Mutating a nanobody against a SpoIIAA-like protein from Rufibacter

The target is a SpoIIAA-like protein from Rufibacter, possibly just one domain of it: MTFRIIDTGMVTIARNPFYQLRVEETENRLYIIIKGAWDTQQELSHYAGHIKEALAILHPGFSILCDMREMGECSAAVQEIFLNVQRMIMAAGVDQIAEVHTLHNPGSEMAIELAKESKIPLNIFDSPEDALAWLSDLPTQP

The starting design is a nanobody (VHH): QVQLQESGGGLVQAGGSLRLSCAASGSSISGKLAGWYRQAPGKQREFVAISGRGATLYAGSVKGRFTISRDNAKNTVYLQMNSLEPEDTAVYYCNVYIGGNDYWGQGTQVTVSA

Modelled complex:
């Protein structure tokens, strides 16, 4: 019997019409794609739980790449859920967050204000390729 | 300590232009979120424009009229404001976000007369 070293790829935590969460454990990184406008609590009923699942795989000092180019405006109730998740992410010891935005910004102003309230270490990009390259070039820190 | 100094505000007639400057000291703003907010009397402070690591974002009300830019050699961020309207009247604040902390300038008054 031959032991195989399984190359660690992405683990998909969630995939639905509103968001996708994937973890790359070898890079200690969470990948988020946000789609559409989240107007009701039903769309969000599982989001915080899925974030908790991702955080359980990650270690303090992890990074996040969040593609928000297709994000719409969100209600005040949805914004509160995002804020609480960002606080959870901070408590888990995130190092850096790269968000990808487009010049069209139905949700971008909201996202920046939430980031400032939660104090996440936010960096914004207009290309997921540039965001990933930046995250990959960060020095490892104790 | 990061310090931000705005300049370039003033009184202008509708349709006119102004250029605001924000000089930062105490830390480099290269690659950091830097931008502009404004607050009109009796209103909450609102987002105007912000520059990041390759992204520029604008509030819908100023898109197409305002342009944010930077000069890394001078550690300075600018806001070019064209086609000014009376509803643009406000105190304009420079903002830089470094290491999870907001830093604010003291504000510069922009007044647009009809």
């Amino acid at each position: 019997m031959t032991f195989r070293i399984i190359d660690t790829g992405m683990v998909t935590i969630a995939r639905n019409p509103f968001y996708q969460l994937r973890v790359e454990e070898t890079e200690n990184r969470l990948y988020i794609i946000i789609k559409g406008a989240w107007d009701t609590q039903q769309e969000l009923s599982h989001y915080a739980g899925h974030i908790k699942e991702a955080l359980a795989i990650l270690h303090p000092g992890f990074s996040i790449l969040c593609d928000m180019r297709e994000m719409g405006e969100c209600s005040a109730a949805v914004q509160e859920i995002f804020l609480n998740v960002q606080r959870m992410i901070m408590a888990a010891g995130v190092d850096q967050i790269a968000e990808v935005h487009t010049l069209h910004n139905p949700g971008s102003e909201m996202a920046i204000e939430l980031a400032k309230e939660s104090k996440i270490p936010l960096n914004i990009f207009d290309s997921p390729e540039d965001a990933l390259a930046w995250l990959s070039d960060l020095p490892t820190q104790p | 300590q990061v310090q931000l100094q705005e300049s370039g505000g003033g009184l202008v007639q509708a349709g006119g232009s102004l250029r605001l400057s924000c000089a930062a000291s105490g830390s480099s703003i290269s690659g950091k979120l830097a931008g502009w907010y404004r607050q009109a009397p009796g209103k909450q402070r609102e987002f105007v424009a912000i520059s990041g690591r390759g992204a520029t974002l604008y509030a819908g009300s100023v898109k197409g009229r305002f342009t944010i830019s930077r000069d890394n050699a001078k550690n300075t961020v600018y806001l070019q404001m064209n086609s000014l309207e009376p509803e643009d009247t406000a105190v304009y604040y420079c903002n830089v976000y470094i290491g999870g902390n907001d830093y604010w300038g003291q504000g510069t008054q922009v007044t647009v007369s009809a």

Numbering runs sequentially along each chain, not by an antibody scheme. All structures and binding effects here come from calculation rather than experiment.

The nanobody sits across a target helix and a neighboring strand. Its CDR2 follows the strand around I124, with L33 of CDR1 alongside. Framework residues Y37 and F47 meet the helix at E113 and E109, while Y37 and the CDR3 residues N95, Y97 and D102 surround the target's K116. Each trial mutates the best design so far, called the parent.

1. L57N and Y58T change CDR2, where L57 rests against the target's H101, S108, I112 and I124, and Y58 makes no lasting contact. Predicted binding is far weaker, with no reliable pose. Asparagine probably suits that partly hydrophobic patch poorly, though either mutation could contribute.

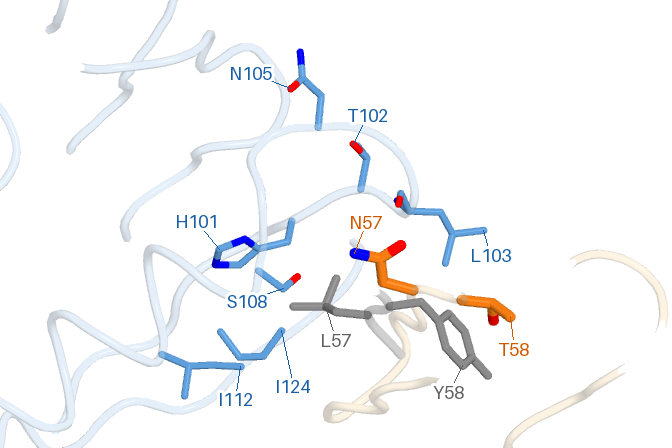
L57N and Y58T near target H101, L103, I112 and I124, with old side chains gray, new ones orange and target residues blue. The close-ups each come from a single predicted structure, whose polar contacts are dashed; the description keeps to bonds found in a majority of the models.

2. I50D replaces a CDR2 residue touching the target's I112, and D102Q replaces the salt-bridge partner of its K116. Computed binding goes down sharply, and the placement becomes uncertain. Putting a charge against a hydrocarbon and removing an ion pair are both plausible causes.

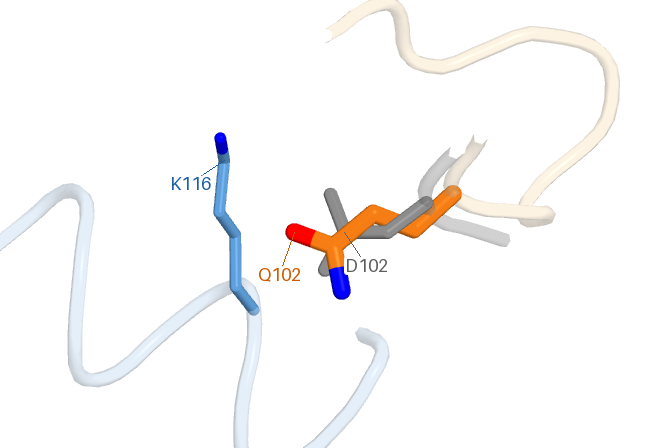
D102Q beside target K116, with the variant laid onto the parent's pose.

3. R53N comes with G100D. R53 hydrogen-bonds to the target's N123, pairs backbones with I124 and lies against F125 and W134; G100 only grazes its K119. The variant comes out far behind in the prediction and has no dependable pose. Asparagine may be too short to cover the aromatic rings, but D100 could also be responsible.

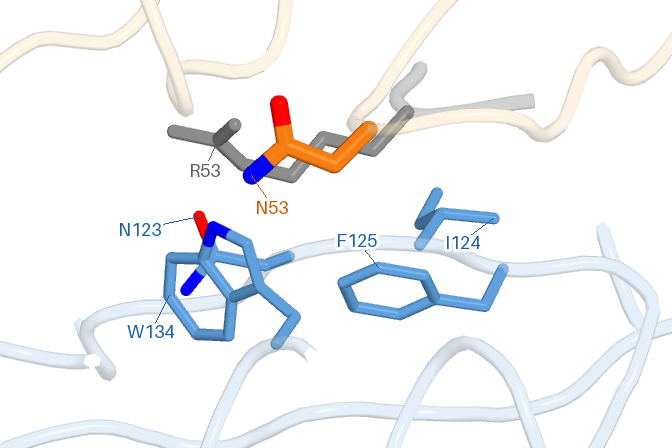
R53N beside target N123, I124, F125 and W134.

4. Y58Q changes a residue with no regular partner, and D102F changes the one paired with the target's K116. Predicted affinity falls steeply, and no clear complex emerges. Phenylalanine cannot form a salt bridge, making it the likelier cause.

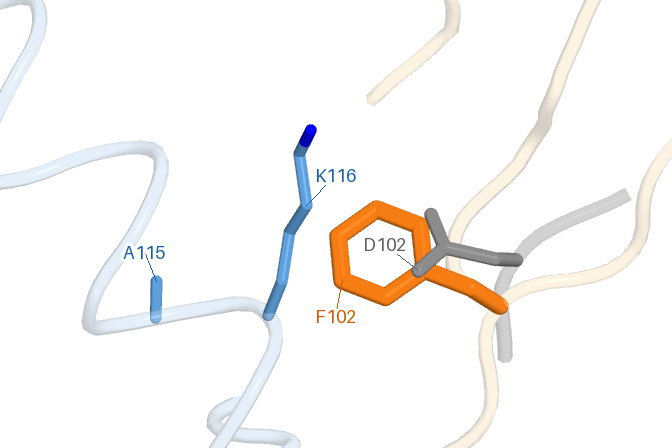
D102F next to target A115 and K116.

5. L57D alone alters the leucine lying against the target's H101, S108, I112 and I124. By the model, this variant is much less likely to bind, and it finds no convincing position. Here the loss belongs to one mutation. Burying a carboxylate against isoleucines is probably costly, and the target's nearby E109 may repel it.

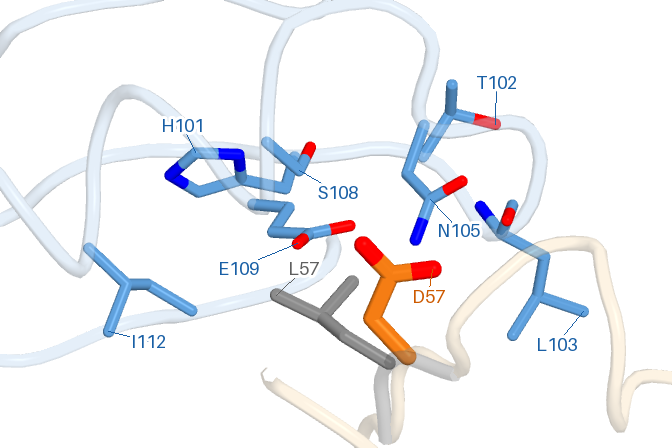
L57D near target H101, S108, E109 and I112, with the variant laid onto the parent's pose.

6. A55V enlarges a residue touching the target's I124 and F125. Y97W replaces a tyrosine that hydrogen-bonds to the target backbone at A115, K119 and I120 and leans on K116 and K119. Predicted binding is much weaker, leaving the pose unresolved. Either larger side chain might crowd its site, and tryptophan lacks the tyrosine hydroxyl.

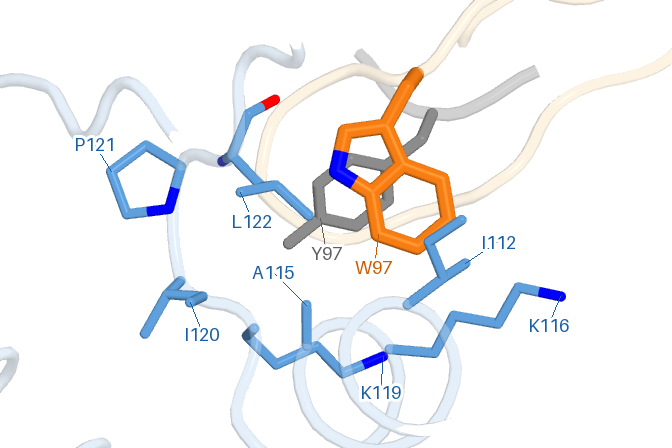
Y97W among target A115, K116, K119, I120 and L122.

7. L57T and Y97F revisit the leucine by the target's I112 and the tyrosine bonded to its backbone. Computed binding drops a long way, with no trustworthy pose. Phenylalanine keeps the ring but loses the hydroxyl, while threonine offers less hydrophobic surface than leucine; either could matter.

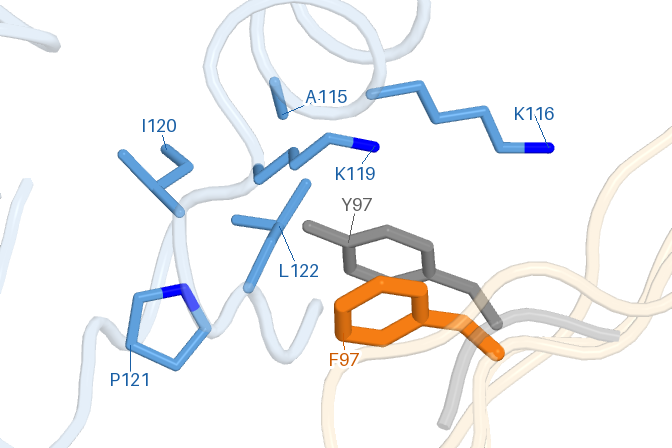
Y97F near target A115, K119 and I120, with the variant laid onto the parent's pose.

8. G52N adds a side chain where glycine just brushes the target's I124, and D102Q again changes the partner of its K116. The pair comes out well behind in the prediction, without a settled pose. Every variant lacking D102 has fared badly, which suggests its charge matters, although each carries a second mutation.

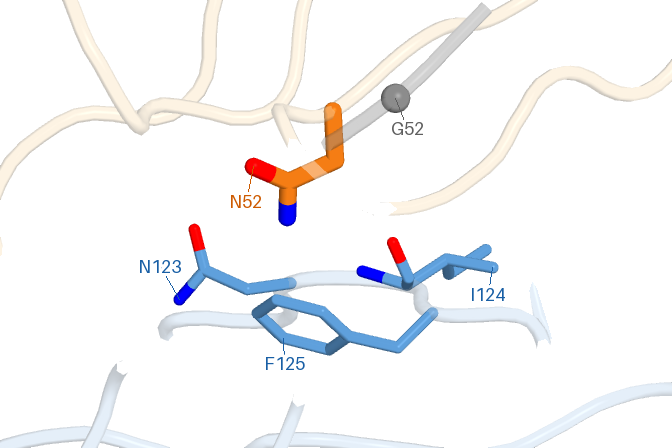
G52N near target N123, I124 and F125.

9. S28N in CDR1 joins Y58Q in CDR2; neither old residue has a consistent target contact. Predicted affinity rises, and this becomes the parent. Q58 now touches the target's L103, while N28 still has no partner. The added contact may help, but the credit cannot be divided. Since Q58 is tolerated here, D102F looks more responsible for trial 4.

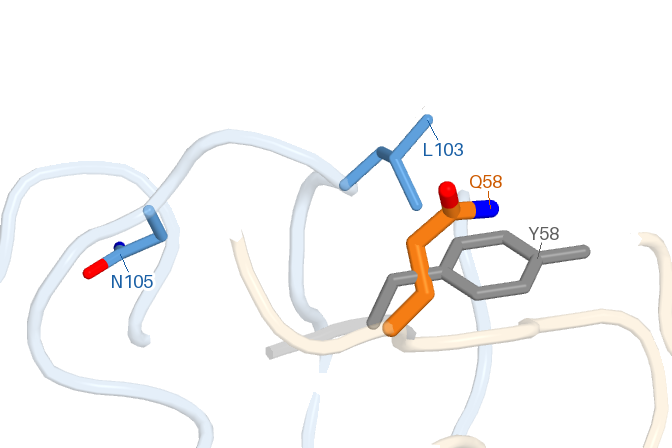
Y58Q beside target L103 and N105.

10. K32D reverses a charge in CDR1, at a position with no persistent target contact. Computed binding goes up, so the mutation is carried forward. D32 makes no steady contact either, but the nanobody's G54 gains a backbone hydrogen bond with the target's I124. The effect seems indirect, and the contacts do not reveal its cause.

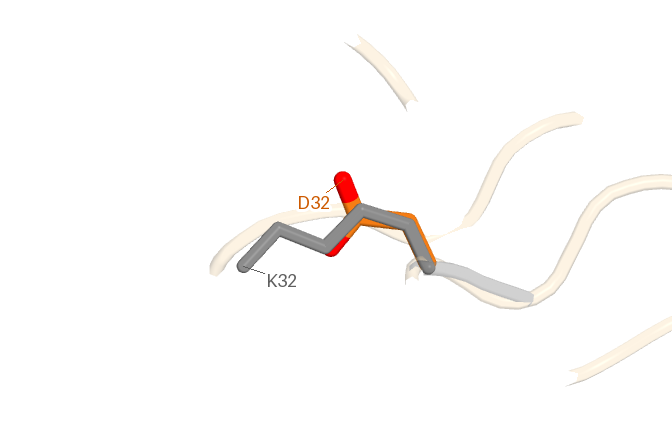
K32D, with no target residue close enough to be drawn.

11. A55G is paired with Q58Y. In this parent, A55 pairs backbones with the target's I124 and touches I124, F125 and D126; Q58 contacts L103 and H104, with hydrogen bonds involving the backbone. Predicted binding is about the same, so the parent stays. G55 keeps only the backbone bond, and Y58 only touches L103. The lost contacts may be dispensable, or the mutations may offset each other.

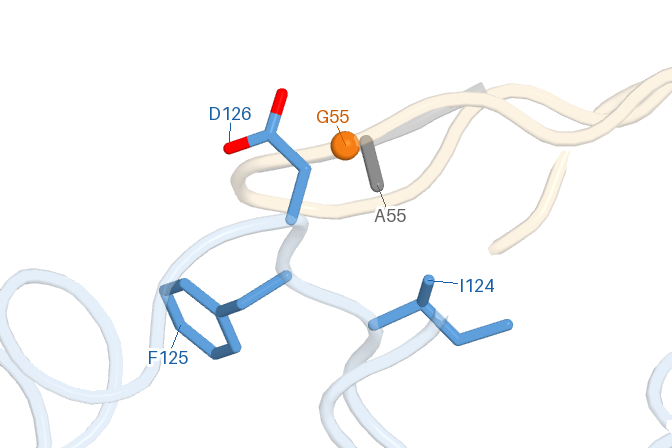
A55G beside target I124, F125 and D126.

12. G54F changes a glycine whose backbone bonds to the target's I124 and D126, and D102Y changes the aspartate paired with its K116. The model rates the variant far less likely to bind and cannot place it reliably. A bulky ring may disturb the backbone pairing, and the salt bridge is again impossible.

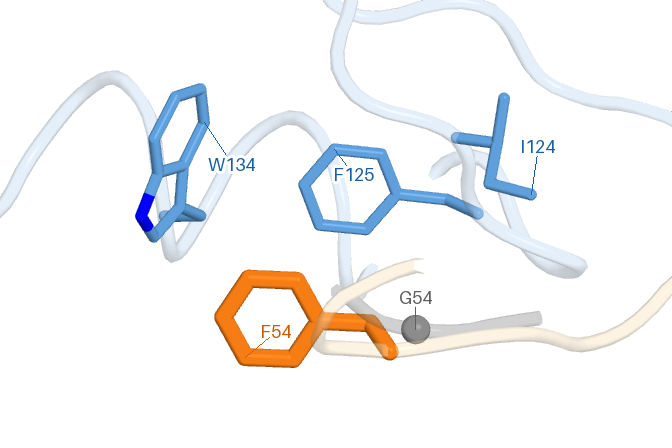
G54F near target I124, F125 and W134.

13. L33P changes the CDR1 residue touching the target's L122 and I124, while Q58Y replaces the glutamine at its L103 and H104. Predicted binding is stronger, giving a new parent. P33 keeps the leucine's partners, and Y58 touches L103. The nanobody's I50 now reaches I124 and its Y97 reaches L122, while G54 and L57 lose their contacts with I124. Compact proline may let its neighbors settle closer, though it is not tested alone.

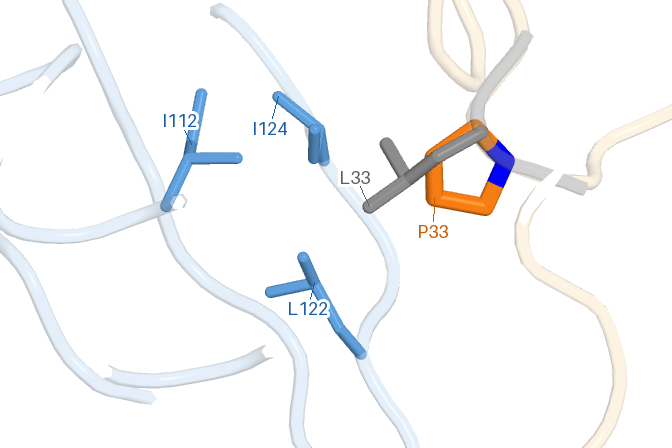
L33P beside target I112, L122 and I124.

14. G31F enlarges a glycine that skims the target's N123, and L57Q replaces the leucine now touching its H101 and I112. Predicted affinity falls heavily, and the pose is uncertain. This fits the poor showing of every polar replacement at 57, although F31 might also clash.

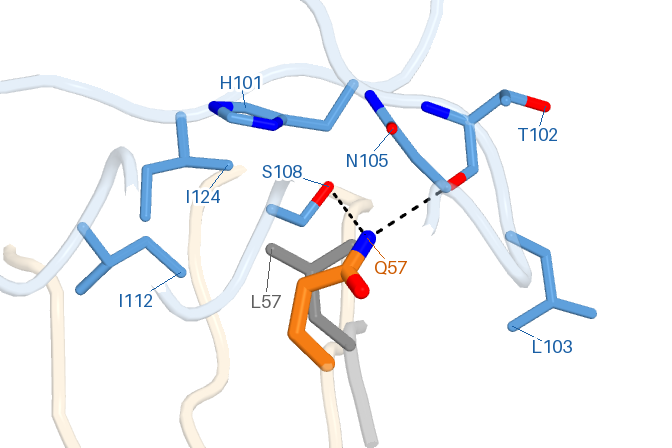
L57Q near target H101, S108, I112 and I124.

15. P33L changes the proline against the target's L122 and I124, and Y58L the tyrosine against its L103. The variant comes out behind in the prediction, and the parent stays. Both leucines keep those partners, and L57 regains the target's I124. However, I50 loses I112 and I124, and Y97 loses L122. This largely reverses the rearrangement in trial 13, supporting a role for proline without excluding an effect of L58.

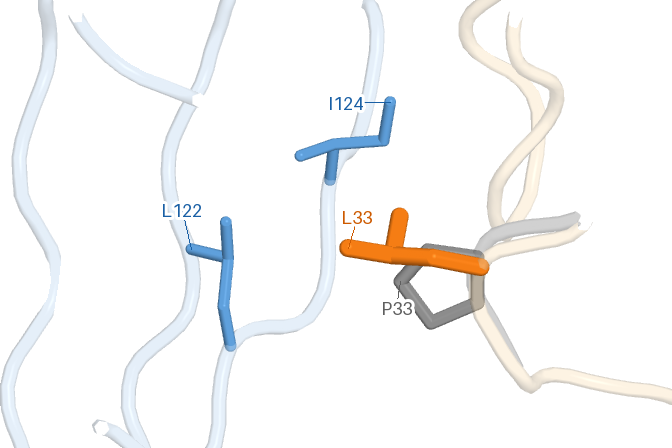
P33L next to target L122 and I124.

The best design overall comes from trial 13: QVQLQESGGGLVQAGGSLRLSCAASGSNISGDPAGWYRQAPGKQREFVAISGRGATLYAGSVKGRFTISRDNAKNTVYLQMNSLEPEDTAVYYCNVYIGGNDYWGQGTQVTVSA

It carries S28N, K32D and L33P, with position 58 back to tyrosine. Its predicted binding is far stronger than the starting design's, and its interface is modelled with confidence.

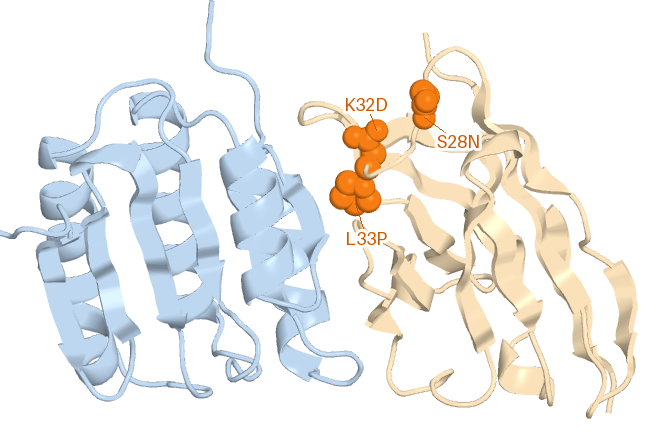
The final complex, with the target pale blue, the nanobody pale orange and the side chains that differ from the start as orange spheres.

The predictions favor a binder that covers the target's I112, L122 and I124 with nonpolar side chains, here P33, I50 and L57. They also favor polar partners for the target's K116: an acidic D102, plus hydrogen bonds from Y37 and N95, though those two are never varied. Tyrosine at binder position 97 appears suited to the exposed target backbone at A115 and I120. Along the target strand, the favored arrangement is small binder residues at 52, 54 and 55, with the long R53 reaching F125 and W134. Binder position 58, beside the target's L103, accepts tyrosine or glutamine.

The clearest thing to avoid is aspartate at binder position 57. On the evidence of paired mutations, the predictions also disfavor other polar residues there, a charge at 50, shortening R53, adding bulk along the strand, and giving up the hydroxyl of Y97 or the charge of D102.